The target was a glyoxalase from Xanthomonas, or possibly one domain of it. Its site combined a largely hydrophobic patch of strands with a neighbouring loop and both ends of the chain. Structures and binding effects here were model predictions, and experiments might show otherwise.

Target sequence: MPPGKQLQRTNAISVALNVDDNLEAERVYAALADGGQGQLPIAATFWAERFGVCTDRFGVQWLVNSRYRSP

Starting antibody Fv: VH: EVQLVESGGGLVQPGGSLRLSCVASGFTFNNLLMNWVRQAPGKGLEWLSYILPFINHIYYADSVKGRFTISRDNAKNSMYLQMNSLRAEDTAVYYCVRHDFAPSKGYLFAIAASWGQGTLVTVSS VL: DIVMTQSPLSLPVTPGEPASISCRSSQSYTGGYEIVADWYLQKPGQSPQLLIYLASKRFSGVPDRFSGSGSGTDFTLKISRVEAEDVGVYYCMQTYYTFTFGQGTRLEIK

The predicted pose of the binder on its target:
């Protein structure tokens, strides 16, 4: 890996976490992102009440969501 | 330069099938919100389907659910719309659309910032 | 589904005069998500292009004669001085879940 570059983890293992409570999803996201980096800060999205993407300090990508929205 | 190019439109009989393609240049589809939108002649815009970023969940408008299938192939930088059981009312120009995200006030809003030029599908006997 | 209702549907305008287009959403919130209008222009023979997002923010390269406002369920697009290049169909749109467009407003020079 070239210095100063980090591979996009879309082709690697990503872990999905469903955390139904919105505040707990935010806390879990913050804990996972601590010492890592947030690709997508957790927020209300049109598909989920909360959704965020981060990479933890060990290089594992996490997809954290609360409830998915339905029609 | 950022471009989306649709292809695969044409004339097809009712009940037939057609596969549309969208090829991106100047960017990749990875982790992007990609959409299909159509416009019947002389009519307004109708959203059909999107594939969510990162998680690849797929959503369809009721008008096409069960008949149309969206997919993407990141290695080919391409998105597809498989259209089955076509009806006369499916006659339209079909647009490939990339949405960008705009965070604001704890929301992540989607905006349709990039549109292809469209490909015409005509469903007629 | 969130319904977006535009008025007027047809808007003839004298060059140099202002124009105003209204869009109303059927809800201002659903599922803890705010419903906000974005505005697009489809010029004759072209694909739609983004003008205004999040009710009031001008997209890159859009002239400052275009402005957007509104909150709750009522959104407005204004053109301070209409030019010939502004001819086309204007759409409002919301992007909650099953993305919906208004019916379109055809702006023409009279």

Residues were numbered sequentially along each chain, not by an antibody scheme. At the start, both antibody chains surrounded target F46, while the heavy chain also met target L40, A44, W47, L63 and Y68.

## Variant 1

With heavy-chain Y107->F and L108->I, the predicted grip on the target was tighter than before. In CDR-H3, F107 still rested on target A44. I108 kept the backbone hydrogen bond to A44 and the contacts with target L40 and T45, and added A43 and F51. Isoleucine's branching may have fitted this nonpolar patch better, though neither substitution was tested alone. The variant became the current lead.

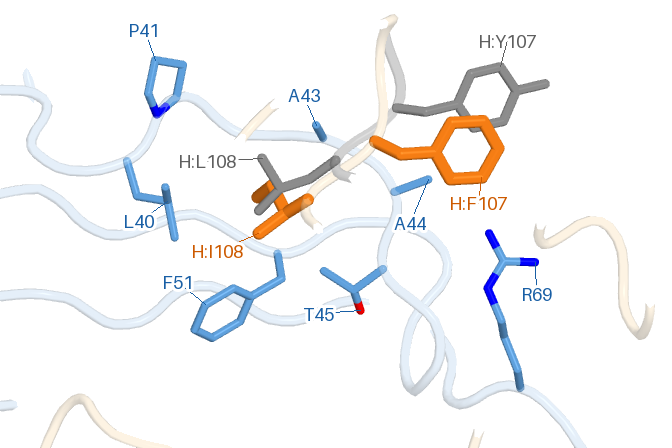
Heavy-chain L108->I and Y107->F near target L40, A44 and F51, with old side chains gray, new ones orange and target residues blue. Dashes in these pictures mark polar contacts in a single prediction; the text counts only contacts that most of the models share.

## Variant 2

Heavy-chain I55->V, H57->L and G106->E with light-chain Y97->W left the predicted hold about as it was. The larger W97 ring, in CDR-L3, kept target F46 and P71 and added W47, R69 and S70. L57 still met target Y68, and E106 retained the backbone bond to A44. Wider contact brought no net gain, and the lead stood.

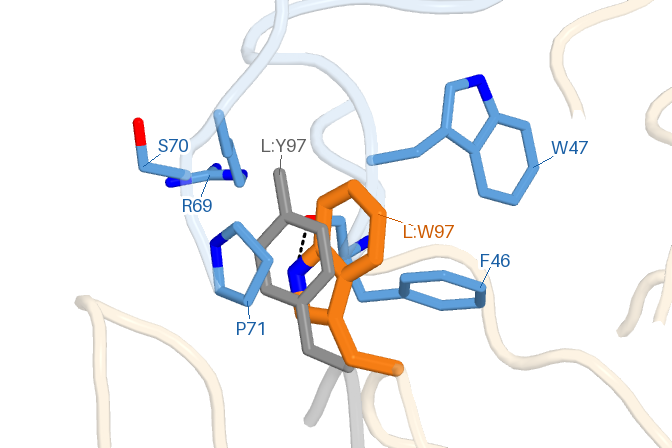
Light-chain Y97->W with target F46, W47 and R69 to P71.

## Variant 3

The heavy-chain L52->W, G106->M variant probably bound worse, by prediction. In CDR-H2, W52 reached beyond target W47 to F51 and L63, but the antibody settled differently and heavy-chain F54 lost target F51. M106 kept the backbone bond. Tryptophan may have been too bulky here.

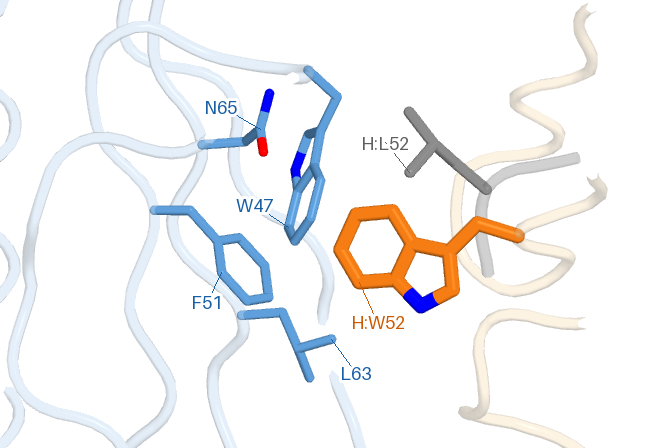
Heavy-chain L52->W with target W47, F51 and L63.

## Variant 4

For heavy-chain F101->L with light-chain Y97->W, the prediction in a word was better. L101 touched target L40 and W47 as phenylalanine had, while W97 kept F46 and gave up P71. The contacts did not explain the gain, although a smaller side chain might sit more easily between L40 and W47. Both substitutions entered the current lead.

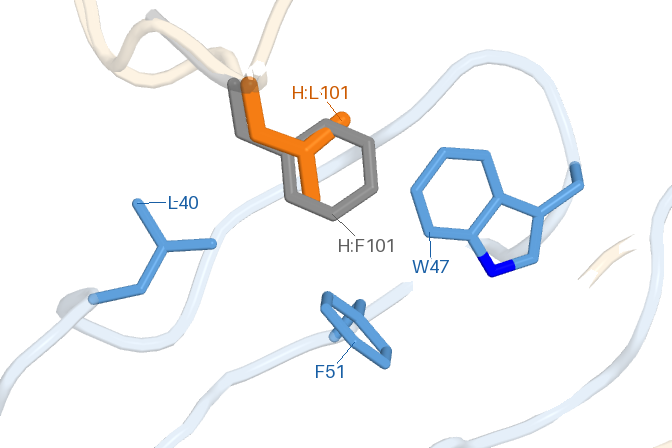
Heavy-chain F101->L with target L40, W47 and F51.

## Variant 5

Heavy-chain I55->V and D100->S gave a modelled grip no tighter or looser than before. V55 lay against target Y68, which isoleucine had only grazed, and neither residue at 100 engaged the target consistently. Nothing was carried forward.

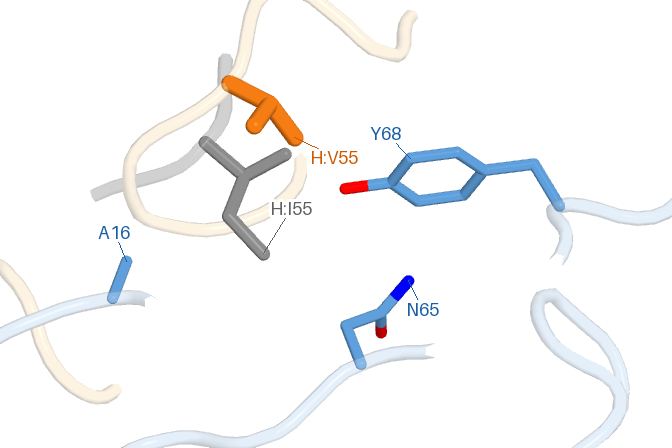
Heavy-chain I55->V with target N65 and Y68.

## Variant 6

Heavy-chain F29->R, L33->Y and Y59->L with light-chain G32->K loosened the predicted hold. In CDR-H1, F29 had covered target F51 and V53, whereas arginine merely brushed A12 and Q61. Y33 traded target F46 for F51, L59 lost P71, and the antibody moved. Replacing a nonpolar ring with a charge was one plausible cost.

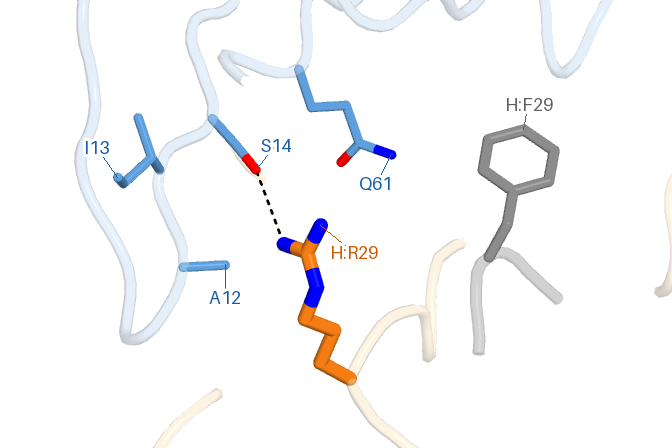
Heavy-chain F29->R near target A12 and Q61, with the old binder superimposed on the new pose.

## Variant 7

With heavy-chain Y59->E and I108->V and light-chain Y33->R and Y96->F, the model suggested much worse binding. The shorter V108 no longer reached target A43 or F51. R33 abandoned target A44 to F46, E59 lost P71, and F96 lost R69. The damage probably reflected several lost contacts together.

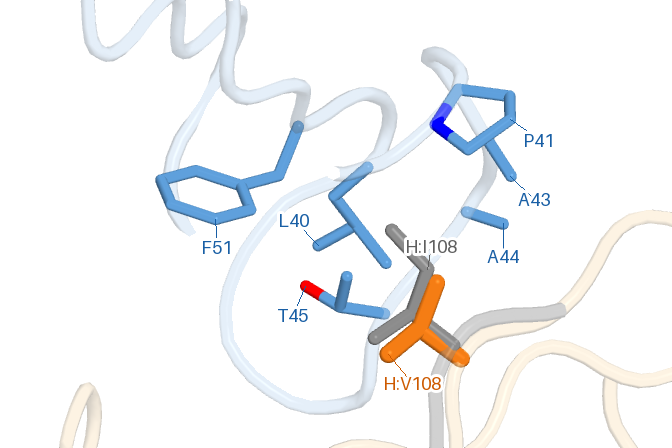
Heavy-chain I108->V with target L40, A43, T45 and F51.

## Variant 8

The computed verdict on heavy-chain L32->W, Y50->A, G106->Y and I108->F was much worse. W32 gained target G4 to Q6, and Y106 made a backbone bond to A44. However, A50 lost target F46, F108 exchanged F51 for P41, and the antibody was displaced. The added rings may have crowded the interface.

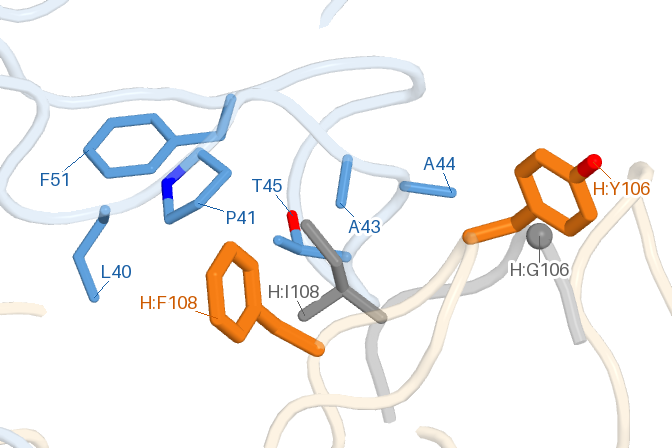
Heavy-chain I108->F and G106->Y with target L40, P41, A44 and F51.

## Variant 9

Heavy-chain Y50->N with light-chain F99->L had about the same predicted grip as the current lead. Both positions lost target F46, while light-chain W97 gained R69 and S70. These two rings appeared dispensable, perhaps because others still surrounded F46. The lead was unchanged.

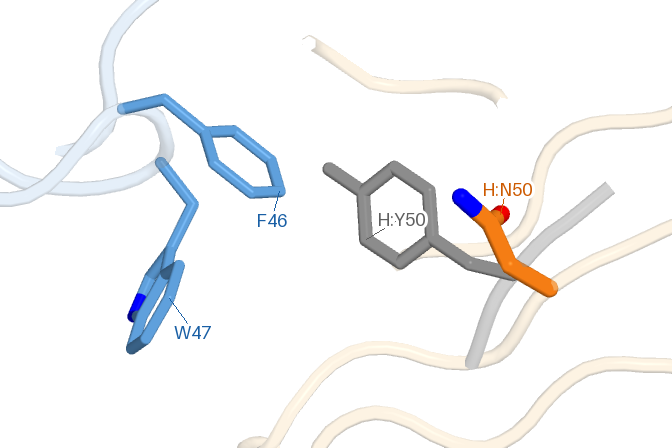
Heavy-chain Y50->N with target F46 and W47.

## Variant 10

Heavy-chain F29->E, F54->L, H57->M and I108->Q left the computed hold far looser. E29 came away from the target, and polar Q108 kept only its backbone bond to A44. In a changed orientation, L54 lost target L63 and M57 traded Y68 for W47. Polar groups probably suited the surface around target F51 poorly.

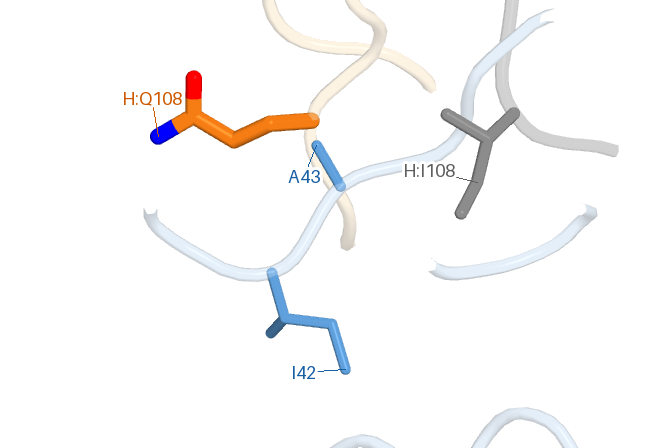
Heavy-chain I108->Q near target I42 and A43, with the old binder superimposed on the new pose.

## Variant 11

The heavy-chain N31->I, H57->L variant was expected to bind about equally. I31 only skimmed target Q61, and L57 touched Y68 more lightly than histidine had. Both positions seemed peripheral, and neither substitution was kept.

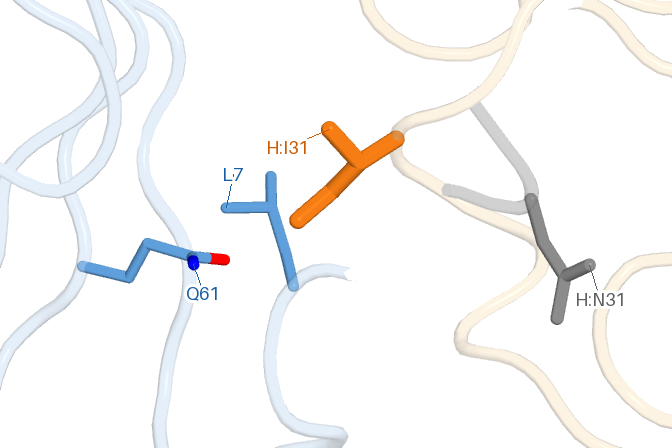
Heavy-chain N31->I near target L7 and Q61, with the old binder superimposed on the new pose.

## Variant 12

Heavy-chain F29->N, L52->I and I108->W with light-chain Y33->V came out, in the model, worse. The antibody repositioned, and W108 retained only the backbone bond, suggesting that it did not fit where isoleucine had. N29 left target F51 and V53 for a hydrogen bond to the Q39 backbone. I52 added target F46, but V33 gave up A44 to F46 for R69.

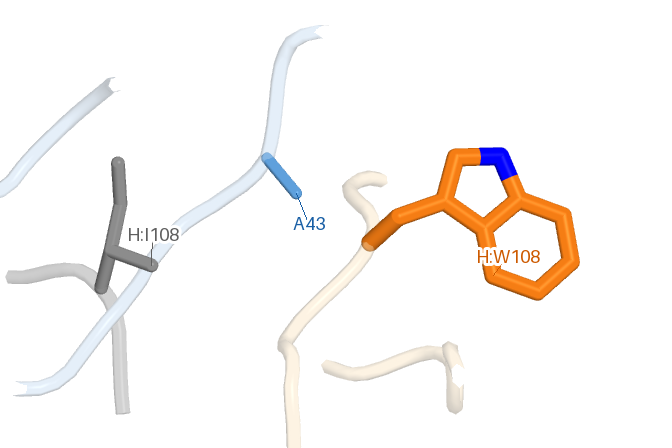
Heavy-chain I108->W near target A43, with the old binder superimposed on the new pose.

## Variant 13

With heavy-chain F27->L and F107->L, the predicted grip was about unchanged. L27 made only a glancing contact with target Q6, and L107 skimmed A43 and A44 where phenylalanine had rested on A44. A ring was apparently unnecessary at either position. The lead stood.

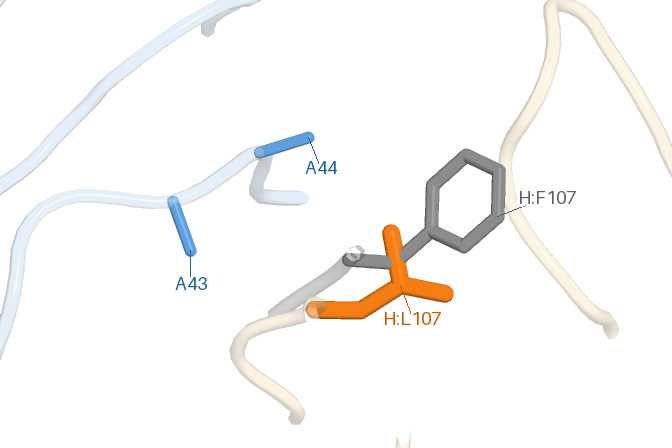
Heavy-chain F107->L with target A43 and A44.

## Variant 14

Heavy-chain P103->N and F107->D made the predicted hold much looser. P103 had lain against target L40, but asparagine only brushed P41 and A43. D107 placed a charge near two target alanines that could not compensate it. That mismatch, or the loss of proline's rigidity in CDR-H3, could have been responsible.

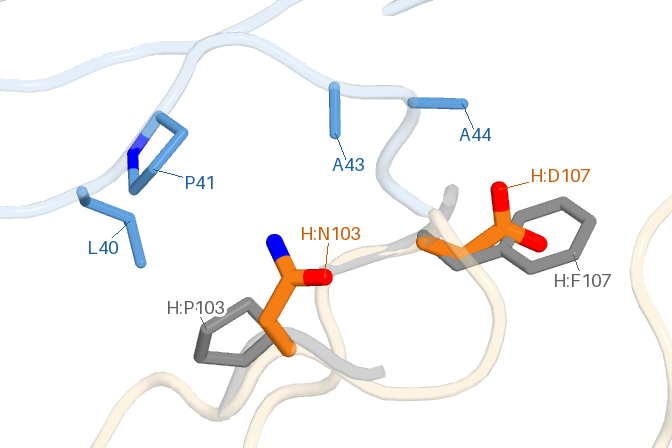
Heavy-chain P103->N and F107->D with target L40, P41, A43 and A44.

## Variant 15

Heavy-chain A102->V and G106->R with light-chain T30->V and G31->K probably bound better, according to the model. V102 gained target P3, and R106 made a backbone bond to A44 where glycine had been only loosely in touch. In CDR-L1, V30 grazed target R69, while K31 kept its backbone bond to R69 and added a hydrogen bond to the S70 backbone. Gains at both ends of the target chain may have added up. All four entered the current lead.

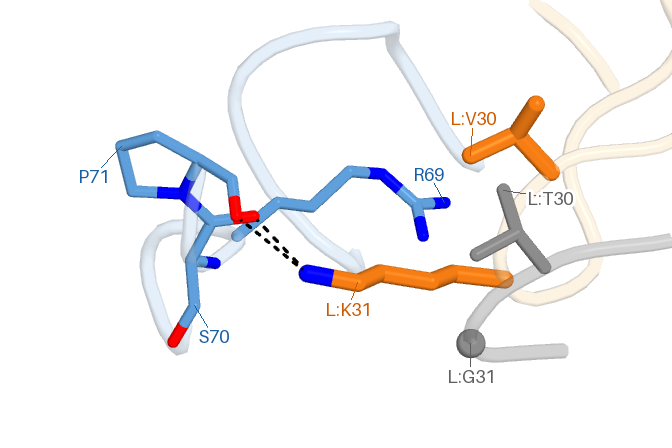
Light-chain G31->K and T30->V with target R69, S70 and P71.

## Variant 16

Summed up, the prediction for heavy-chain Y50->N, L52->F, H57->W and L101->F was far worse. N50 lost target F46, a loss tolerated in variant 9. F52, W57 and F101 each gained a neighbour, but all three now pressed on target W47. Crowding there was a plausible explanation.

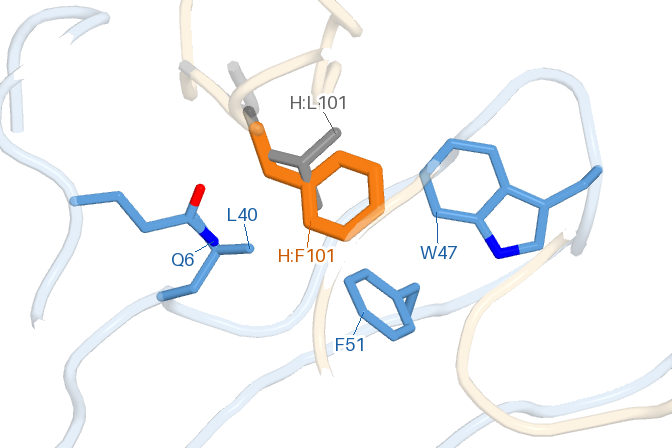
Heavy-chain L101->F with target L40, W47 and F51.

## Variant 17

Heavy-chain G26->S, L52->T, L101->I and R106->Y gave a far looser modelled grip. S26 stayed clear of the target and Y106 kept the backbone bond, but T52 and I101 both lost target W47, and the antibody shifted. Uncovering that large ring probably mattered.

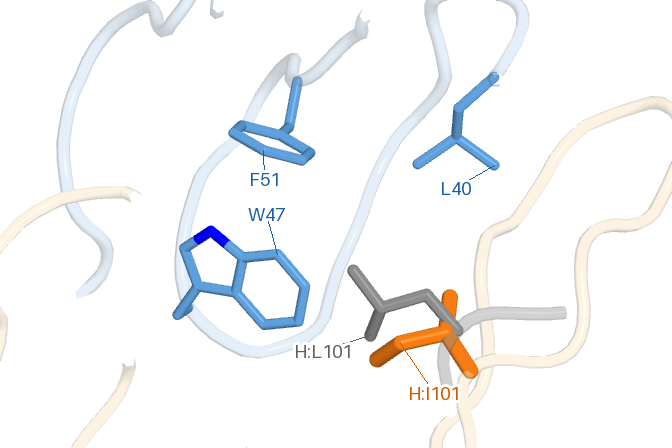
Heavy-chain L101->I with target L40, W47 and F51.

## Variant 18

Heavy-chain R98->Y, D100->W, L101->W and I108->D left the expected hold far looser. In this lead, D100 had touched target P3 and hydrogen-bonded to the G4 backbone, and W100 did neither. Y98 made no lasting contact, while W101 kept target L40 and W47. D108 lost its nonpolar neighbours, the antibody moved, and both backbone bonds to target A44 disappeared. A carboxylate likely suited that patch poorly.

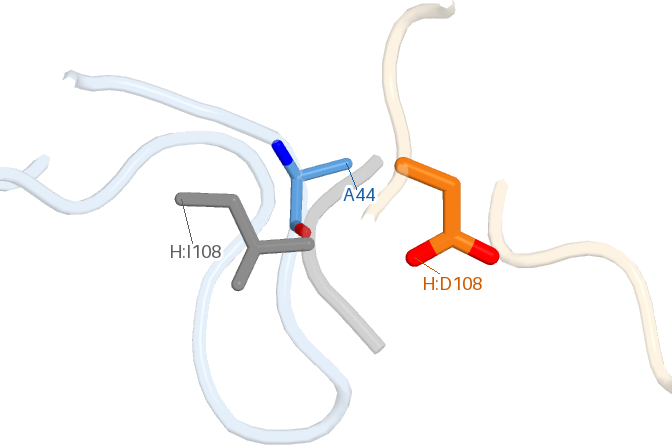
Heavy-chain I108->D near target A44, with the old binder superimposed on the new pose.

## The resulting design

Variant 15 was the best overall and was predicted to bind far better than the start, with moderate confidence in its interface. It carried heavy-chain F101->L, A102->V, G106->R, Y107->F and L108->I, and light-chain T30->V, G31->K and Y97->W.

Final sequence: VH: EVQLVESGGGLVQPGGSLRLSCVASGFTFNNLLMNWVRQAPGKGLEWLSYILPFINHIYYADSVKGRFTISRDNAKNSMYLQMNSLRAEDTAVYYCVRHDLVPSKRFIFAIAASWGQGTLVTVSS VL: DIVMTQSPLSLPVTPGEPASISCRSSQSYVKGYEIVADWYLQKPGQSPQLLIYLASKRFSGVPDRFSGSGSGTDFTLKISRVEAEDVGVYYCMQTYWTFTFGQGTRLEIK

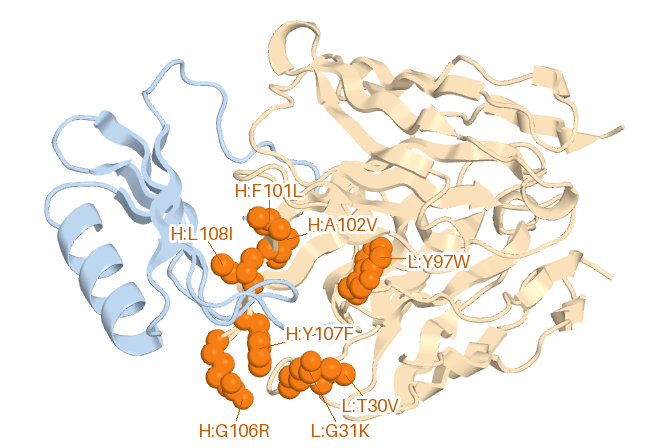
The final complex, with the target pale blue, the binder pale orange and side chains differing from the start as orange spheres.

## What the target wanted

The predictions favored a CDR-H3 bonded backbone to backbone with target A44 through heavy-chain 106 and 108, flanked by well-fitted nonpolar side chains. On the heavy chain, that meant isoleucine at 108 against target T45 and F51, leucines at 52 and 101 against W47, proline at 103 against L40, and phenylalanine or leucine at 107. Target F46 was surrounded by light-chain Y33, Y96 and W97, while heavy-chain Y50 and light-chain F99 seemed replaceable. At the edges, the best design used heavy-chain V102 against target P3 and light-chain K31 to bond with R69 and S70.

The predictions disfavored variants that crowded or uncovered target W47, replaced light-chain Y33, put polar or charged groups at heavy-chain 29, 103, 107 or 108, or changed the size of 108. Because substitutions always came in groups, these preferences remained inferences. Throughout, fit appeared to matter more than added bulk or extra contacts.